The target is a thioredoxin from Hokovirus HKV1, possibly one domain of the full protein: MYKLVETEEEFEDIVMNGEYDHICINFGTTFCSSCKIFQPIYESVSNMEKYKNIAFLKINMDKVDNVGELYNINKWPTIILLDKGDLKTTYNPYICYDKTLEKFEEYLCILNNDDLVNDSSDDF

The starting binder is a nanobody, numbered sequentially along its chain: QVQLVESGGGLVQAGGSLRLSCAASGFTVSYFDMYWYRQAPGKEREWVAAIYRDDGSTEYADSVKGRFTISRDNAKNTVYLQMNSLKPEDTAVYYCYVKFLREYWGQGTQVTVSA

Co-folded model of the target and the binder:
């Protein structure tokens, strides 16, 4: 399940409280067609049991732009991963028919490899 | 909500030692850079020491280098400032500080070093 973050203070509280070591953030805008296509994929992945240890957030840059500026976000959609408050990587989802979900899950495996110490989820 | 609570201040003779504590709540200290600042009467608040989130590396103002040590205990969510070889010019209110997007300061703890 993802959380729509509506204020800078809300974002800060989530990152700072330490409930989740891994935070995945989806940056988009109101009138972004690729964001609309990615949205159901993001929601589906956020509900998967294997990612229960990841906090999935969504930020609309039209409403909460200061956070995107902190991470230099200038394309939509853009995904970032934080590990213990540190920016790990940035990812622009590739919207490609039947591959978008698979590519997003491959991206998330970068985080899990560090914490799970298991190579069964090899990235290419 | 983020809170920082300093303790351990007091009156000490020059050459003595004190250990300050900063108990943090509402966030995990190891995820963020943590700082000590101090403010002497009539002066601006000045940086004293830092402990960095990743590897726990430390940095000090020149005026305290070699005498003060910042550390943290992640299990207690607490940051410390060990102050040795104290001088009268170390007299100040000492503040714990963290910033991610907003600045958070503790209430301060008074350190007084008598000659």
């Amino acid at each position: 399940m993802y959380k729509l973050v509506e204020t800078e203070e809300e974002f800060e509280d989530i990152v700072m409280n330490g409930e989740y070591d891994h935070i995945c953030i989806n940056f988009g805008t109101t009138f972004c067609s690729s964001c609309k296509i990615f949205q159901p994929i993001y929601e589906s992945v956020s509900n998967m049991e294997k990612y229960k240890n990841i906090a999935f957030l969504k930020i609309n840059m039209d409403k909460v732009d200061n956070v995107g500026e902190l991470y230099n976000i200038n394309k939509w959609p853009t995904i970032i991963l934080l590990d213990k408050g540190d920016l790990k990587t940035t990812y622009n989802p590739y919207i490609c028919y039947d591959k978008t979900l698979e590519k997003f899950e491959e991206y998330l495996c970068i985080l899990n490899n560090d914490d799970l110490v298991n190579d069964s989820s090899d990235d290419f | 909500q983020v809170q920082l609570v300093e303790s351990g201040g007091g009156l000490v003779q020059a050459g003595g030692s004190l250990r300050l504590s900063c108990a943090a709540s509402g966030f995990t200290v190891s995820y963020f850079d943590m700082y000590w600042y101090r403010q002497a009467p009539g002066k601006e608040r000045e940086w004293v020491a830092a402990i960095y989130r990743d590897d726990g590396s430390t940095e000090y103002a020149d005026s305290v280098k070699g005498r003060f040590t910042i550390s943290r205990d992640n299990a207690k969510n607490t940051v410390y400032l060990q102050m040795n070889s104290l001088k009268p010019e170390d007299t100040a209110v000492y503040y714990c500080y963290v910033k991610f997007l907003r600045e958070y300061w503790g209430q301060g703890t008074q350190v007084t070093v008598s000659a």

The target site includes an acidic helical stretch (Glu8, Glu9, Glu12, Asp13) interleaved with hydrophobic Phe11, Val15 and Met16. Nearby lie Leu70, loop residues Gly18, Asp21 and Lys84, and Asp86 on a strand. All structures here are computed, and every effect comes from comparing modelled interfaces rather than from measurement.

## Candidate 1

Q: What does Y31F/F100I do to the starting binder?

A: The modelled interface deteriorates sharply, leaving no reliable pose. In CDR1, Tyr31 loses the hydroxyl available to hydrogen-bond with target Asp21. In CDR3, a smaller, branched side chain replaces the Phe100 ring that lay against target Phe11, Glu12, Val15, Met16 and Leu70. Either loss could be responsible.

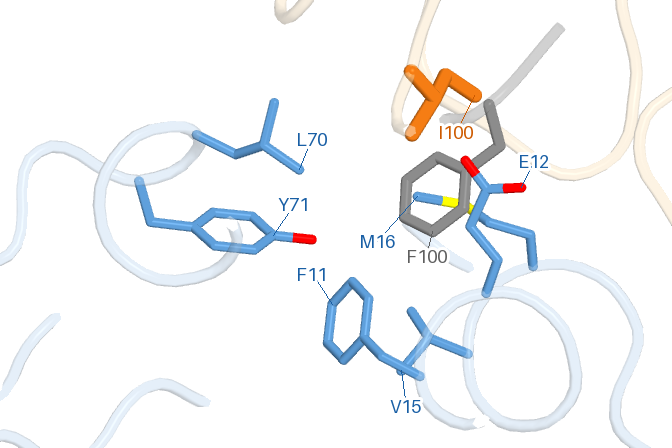
F100I near target Phe11, Val15 and Met16, with the old side chain gray, the new one orange and target residues blue. Each close-up shows one of several predicted models, with close polar atoms joined by dashes; the discussion ignores those that don't recur across predictions.

## Candidate 2

Q: Can lysine stand in for arginine, as in R102K?

A: Predicted affinity is lower, and the pose becomes uncertain. Arg102 in CDR3 forms salt bridges with target Glu12 and Asp13. Lysine keeps the charge, so arginine's broad, branched tip probably matters too.

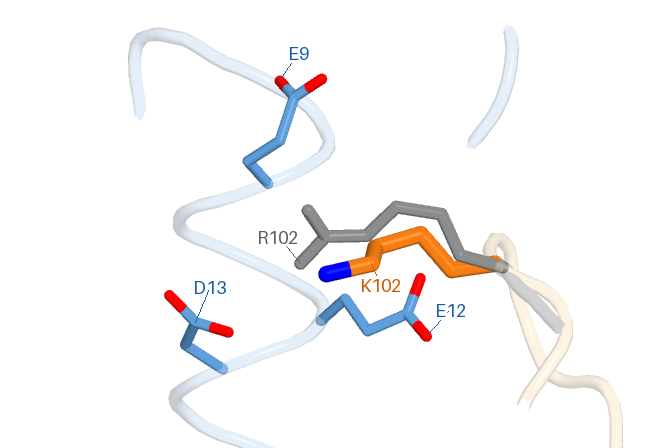
R102K beside target Glu9, Glu12 and Asp13.

## Candidate 3

Q: How does Y31W/L101I fare?

A: It is predicted to be advantageous and becomes the running best. Trp31 trades the hydrogen bond to target Asp21 for packing, while still covering Gly18 and Lys84. Ile101, like leucine, touches target Glu8, Phe11 and Glu12. The larger ring may cover the loops better, but the two substitutions cannot be separated.

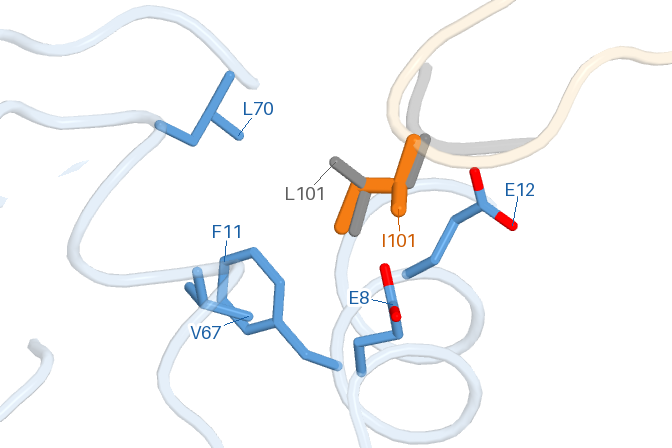
L101I beside target Glu8, Phe11 and Glu12.

## Candidate 4

Q: What if R102G removes that side chain?

A: This is expected to hurt. Gly102 keeps the backbone hydrogen bond to target Glu12, but the salt bridges and the packing against Glu9 and Glu12 disappear. The backbone alone appears insufficient on this acidic patch.

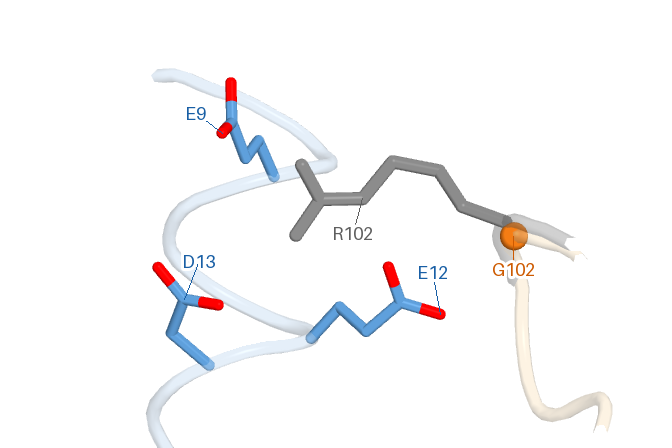
R102G near target Glu9, Glu12 and Asp13.

## Candidate 5

Q: What follows from F32Y/R102P?

A: The pair is predicted to be severely damaging, with no dependable pose. Tyr32 adds a polar hydroxyl to a CDR1 ring that rested on target Met16. Pro102 has neither a charge nor a backbone NH to offer target Glu12. Both could contribute.

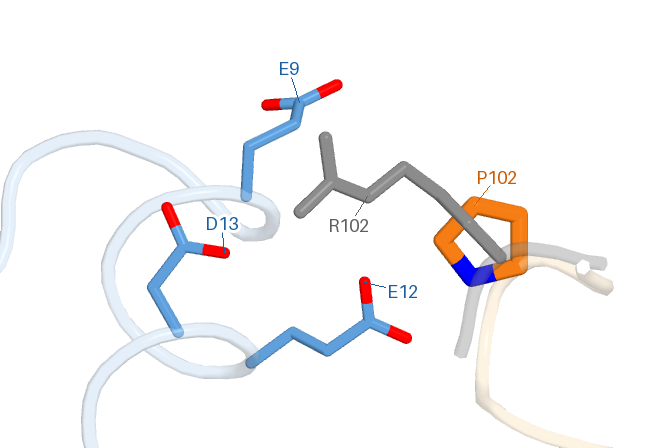
R102P, laid onto the earlier design's pose, near target Glu9, Glu12 and Asp13.

## Candidate 6

Q: How does the binder respond to F27N/Y104D?

A: Predicted affinity is far lower, and no convincing pose emerges. Both original rings, in CDR1 and CDR3, touched target Met16, and Tyr104 also hydrogen-bonded to target Glu12. Small polar replacements probably leave the methionine uncovered, and aspartate may repel the glutamate.

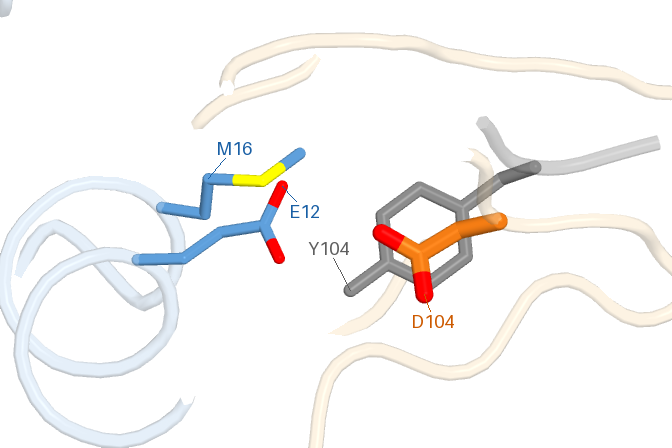
Y104D near target Glu12 and Met16.

## Candidate 7

Q: What happens with F100A alone?

A: It is expected to reduce affinity greatly, and the model cannot place the binder with confidence. A methyl group cannot span target Phe11, Glu12, Val15 and Met16 as the ring did. This single substitution points to Phe100 as an anchor.

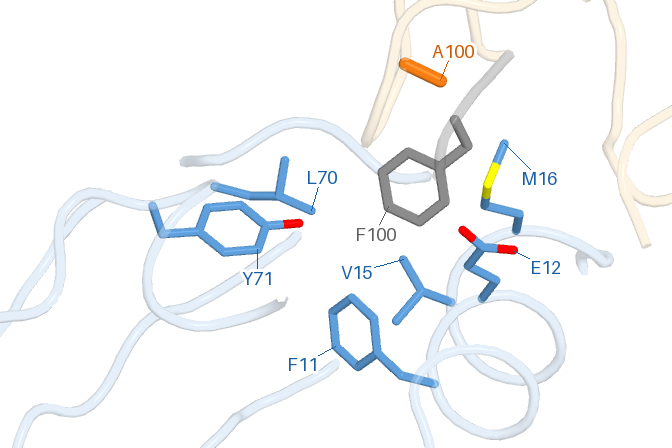
F100A facing target Phe11, Glu12, Val15 and Met16.

## Candidate 8

Q: What about T28V, in CDR1?

A: The modelled interface improves, and Val28 joins the running best. Thr28 only grazed target Met16 in the preceding design, whereas Val28 makes a backbone-to-backbone hydrogen bond with it. The starting binder had this bond with threonine, so valine may simply help the loop settle.

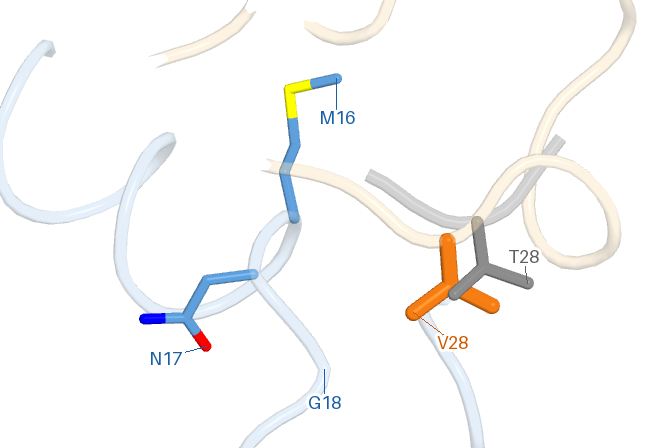
T28V beside target Met16, Asn17 and Gly18.

## Candidate 9

Q: Where does W31Q/F100L lead?

A: It is expected to hurt badly, and the pose is unreliable. Two aromatic rings go at once: Trp31 from target Gly18, Asp21 and Lys84, and Phe100 from the hydrophobic helix face. Lost flat packing surface is a plausible cause at either position.

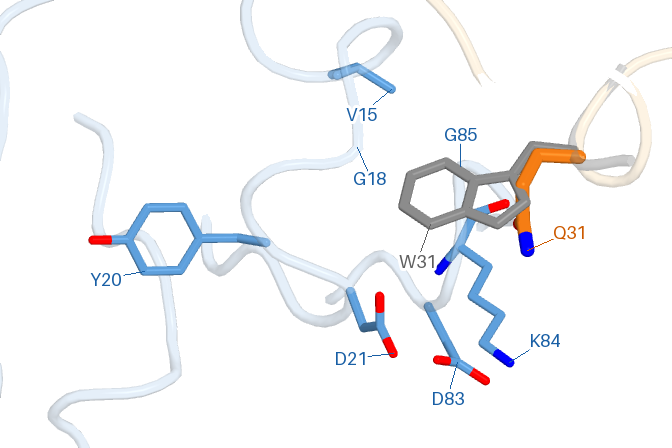
W31Q, laid onto the earlier design's pose, near target Gly18, Asp21 and Lys84.

## Candidate 10

Q: Does R53K, in CDR2, change anything?

A: It is predicted to be tolerated, with no clear gain, so Arg53 stays. Lysine gives up some packing against target Asp86 but keeps the salt bridge. Either positive side chain seems adequate here.

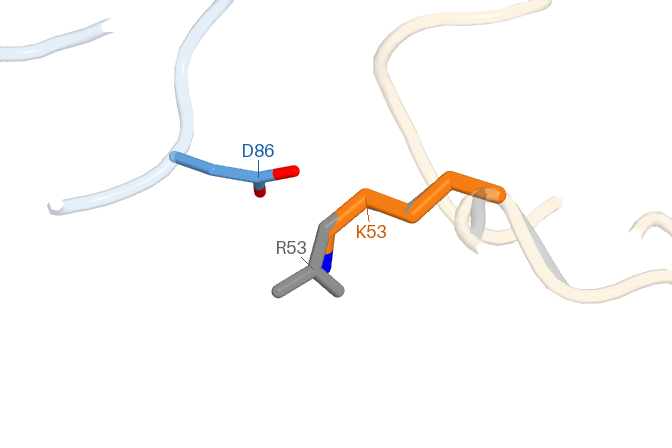
R53K beside target Asp86, with the old binder laid onto the new pose.

## Candidate 11

Q: What is the effect of F27M/Y104H?

A: The pair is expected to enhance affinity and is carried forward. Met27 keeps the contact with target Met16. His104 still hydrogen-bonds to target Glu12 but leaves Met16, which binder Val98 now touches. The binder may fit more closely around the methionine, though neither substitution can claim the credit alone.

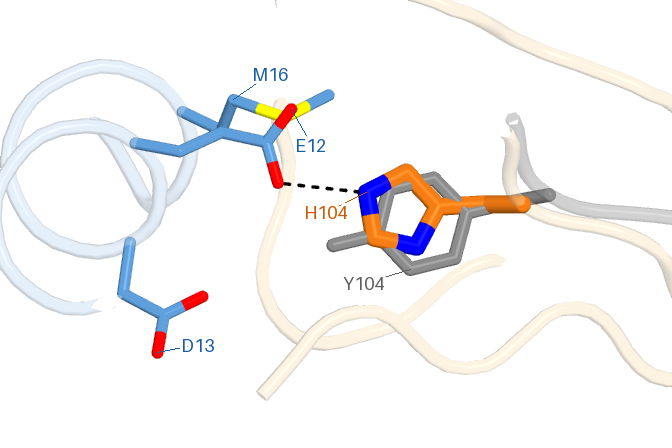
Y104H beside target Glu12, Asp13 and Met16.

## Candidate 12

Q: How does F32L compare with the running best?

A: Predicted affinity is lower. Leu32 still touches target Met16, and Trp31 now reaches it too. However, binder Val2 and Met27 lose that contact, and Trp31 leaves target Asp21. The phenyl ring may help position its neighbours.

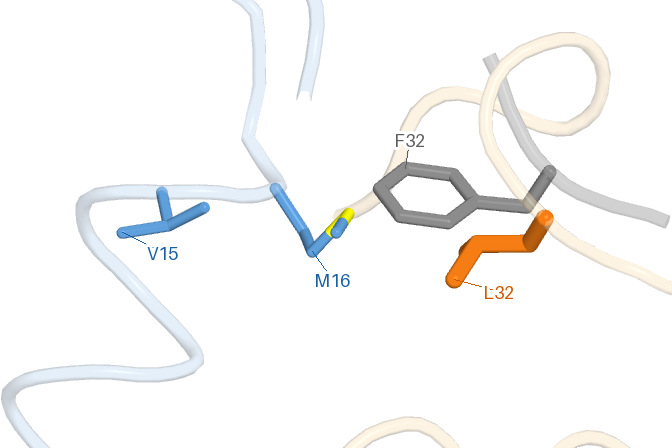
F32L beside target Val15 and Met16.

## Candidate 13

Q: What does Y52I/R53K do in CDR2?

A: The modelled interface is essentially unchanged, and neither substitution is kept. Binder position 52 makes no lasting target contact with either side chain, while Lys53 again preserves the salt bridge to target Asp86.

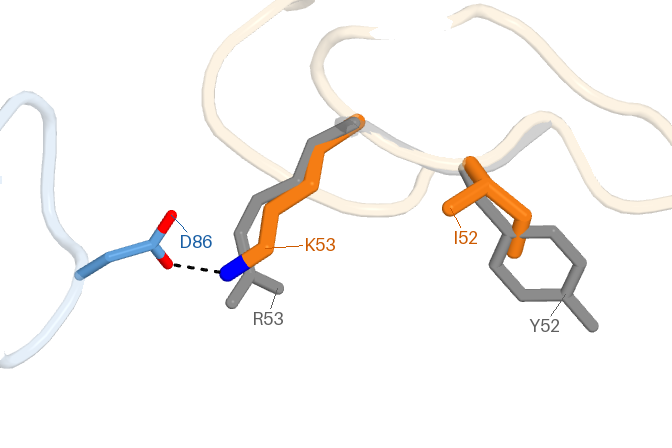
Y52I/R53K near target Asp86, with the old binder laid onto the new pose.

## Candidate 14

Q: What if M27F/W31Y restores two starting residues?

A: The modelled interface deteriorates greatly. Phe27 still touches target Met16. Tyr31 regains the hydrogen bond to target Asp21 and stays against Lys84, but loses Gly18. These modest shifts do not explain so large a drop, which may depend on the other substitutions now present.

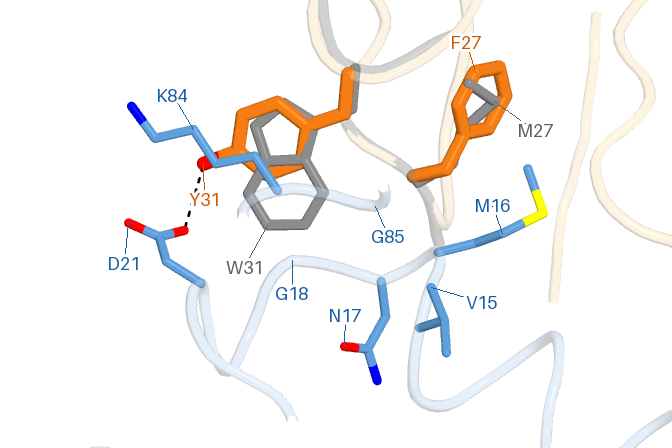
M27F/W31Y near target Met16, Gly18, Asp21 and Lys84.

## Candidate 15

Q: How does W31F/F100K turn out?

A: It is predicted to be highly damaging. Of the tryptophan's target partners, Phe31 keeps only Lys84. Lys100 stays against target Val15 and Met16 and hydrogen-bonds to the Gly85 backbone, but abandons Phe11 and Glu12. Binder Arg102 also loses its salt bridge to target Asp13. New contacts from both binder arginines apparently cannot compensate.

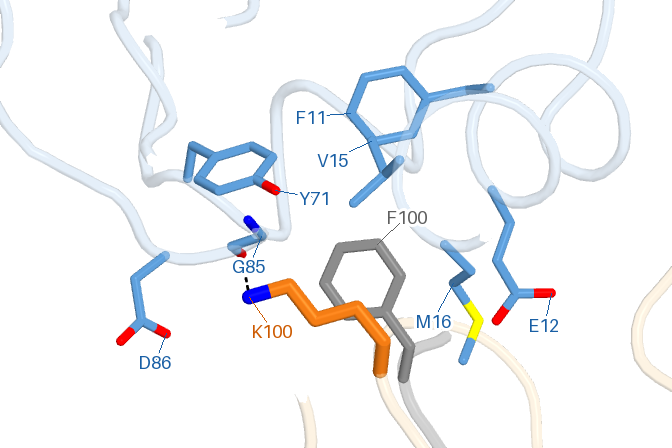
F100K near target Phe11, Val15, Met16 and Gly85.

## Candidate 16

Q: What about Y52I by itself?

A: Predicted affinity is about the same, so Tyr52 remains. Neither side chain engages the target consistently. Neighbouring Arg53 swaps its salt bridge for packing on target Asp86 and a hydrogen bond to the Lys84 backbone, suggesting an adaptable edge of the interface.

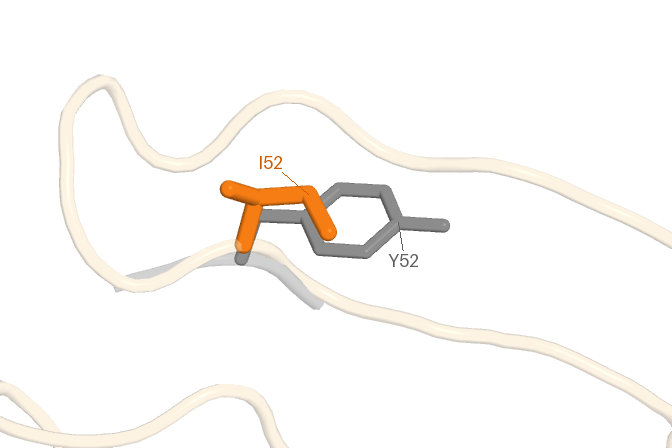
Y52I, with no target residue close enough to be drawn.

## Candidate 17

Q: What comes of G26L/F32V, both in CDR1?

A: The pair is expected to reduce affinity substantially. Leu26, like glycine, only brushes target Met16 and Asn17. Val32 scarcely reaches Met16, and binder Val2 and Val98 lose it, although Trp31 moves in. A loosened cluster around the methionine is plausible, but replacing glycine could also strain the loop.

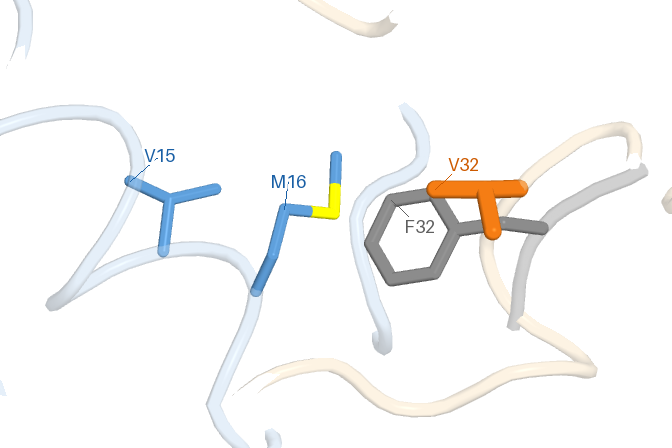
F32V near target Val15 and Met16.

## What this target wants

The best design is candidate 11, which carries F27M/T28V/Y31W/L101I/Y104H and has a confidently modelled interface, predicted to be far better than the starting one.

Its sequence is: QVQLVESGGGLVQAGGSLRLSCAASGMVVSWFDMYWYRQAPGKEREWVAAIYRDDGSTEYADSVKGRFTISRDNAKNTVYLQMNSLKPEDTAVYYCYVKFIREHWGQGTQVTVSA

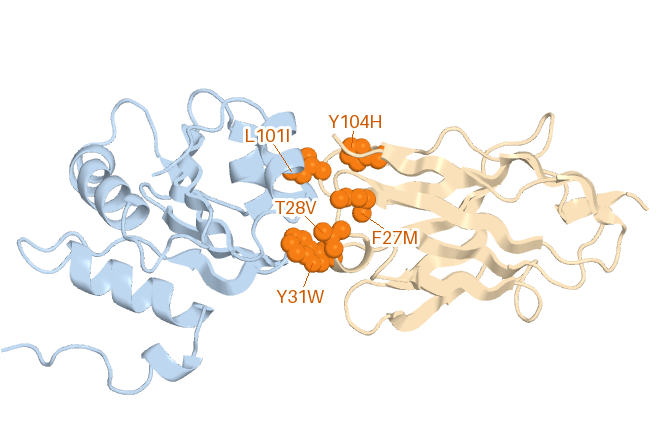
The final complex, with the target pale blue, the binder pale orange and side chains that differ from the start as orange spheres.

The predictions favor a hydrophobic collar around target Met16, formed by binder Val2, Met27, Phe32, Val98 and Phe100, with Val28 bonding backbone to backbone. Phenylalanine is preferred at 100, where it also covers target Phe11 and Val15, and at 32. Trp31 over the target loops and Ile101 against the helix are favored, though they only arrived together.

On the acidic face, the predictions favor Arg102, which ends up bridging target Glu9, Glu12 and Asp13, with a hydrogen-bonding ring such as His104 beside Glu12. The CDR2 edge is more forgiving: arginine or lysine serves at 53 opposite target Asp86, and position 52 tolerates isoleucine.

The changes to avoid, by these predictions, are shrinking the rings at 32 and 100 and replacing Arg102, even with lysine. Small polar residues at 27 and 104, tested only as a pair, are also disfavored.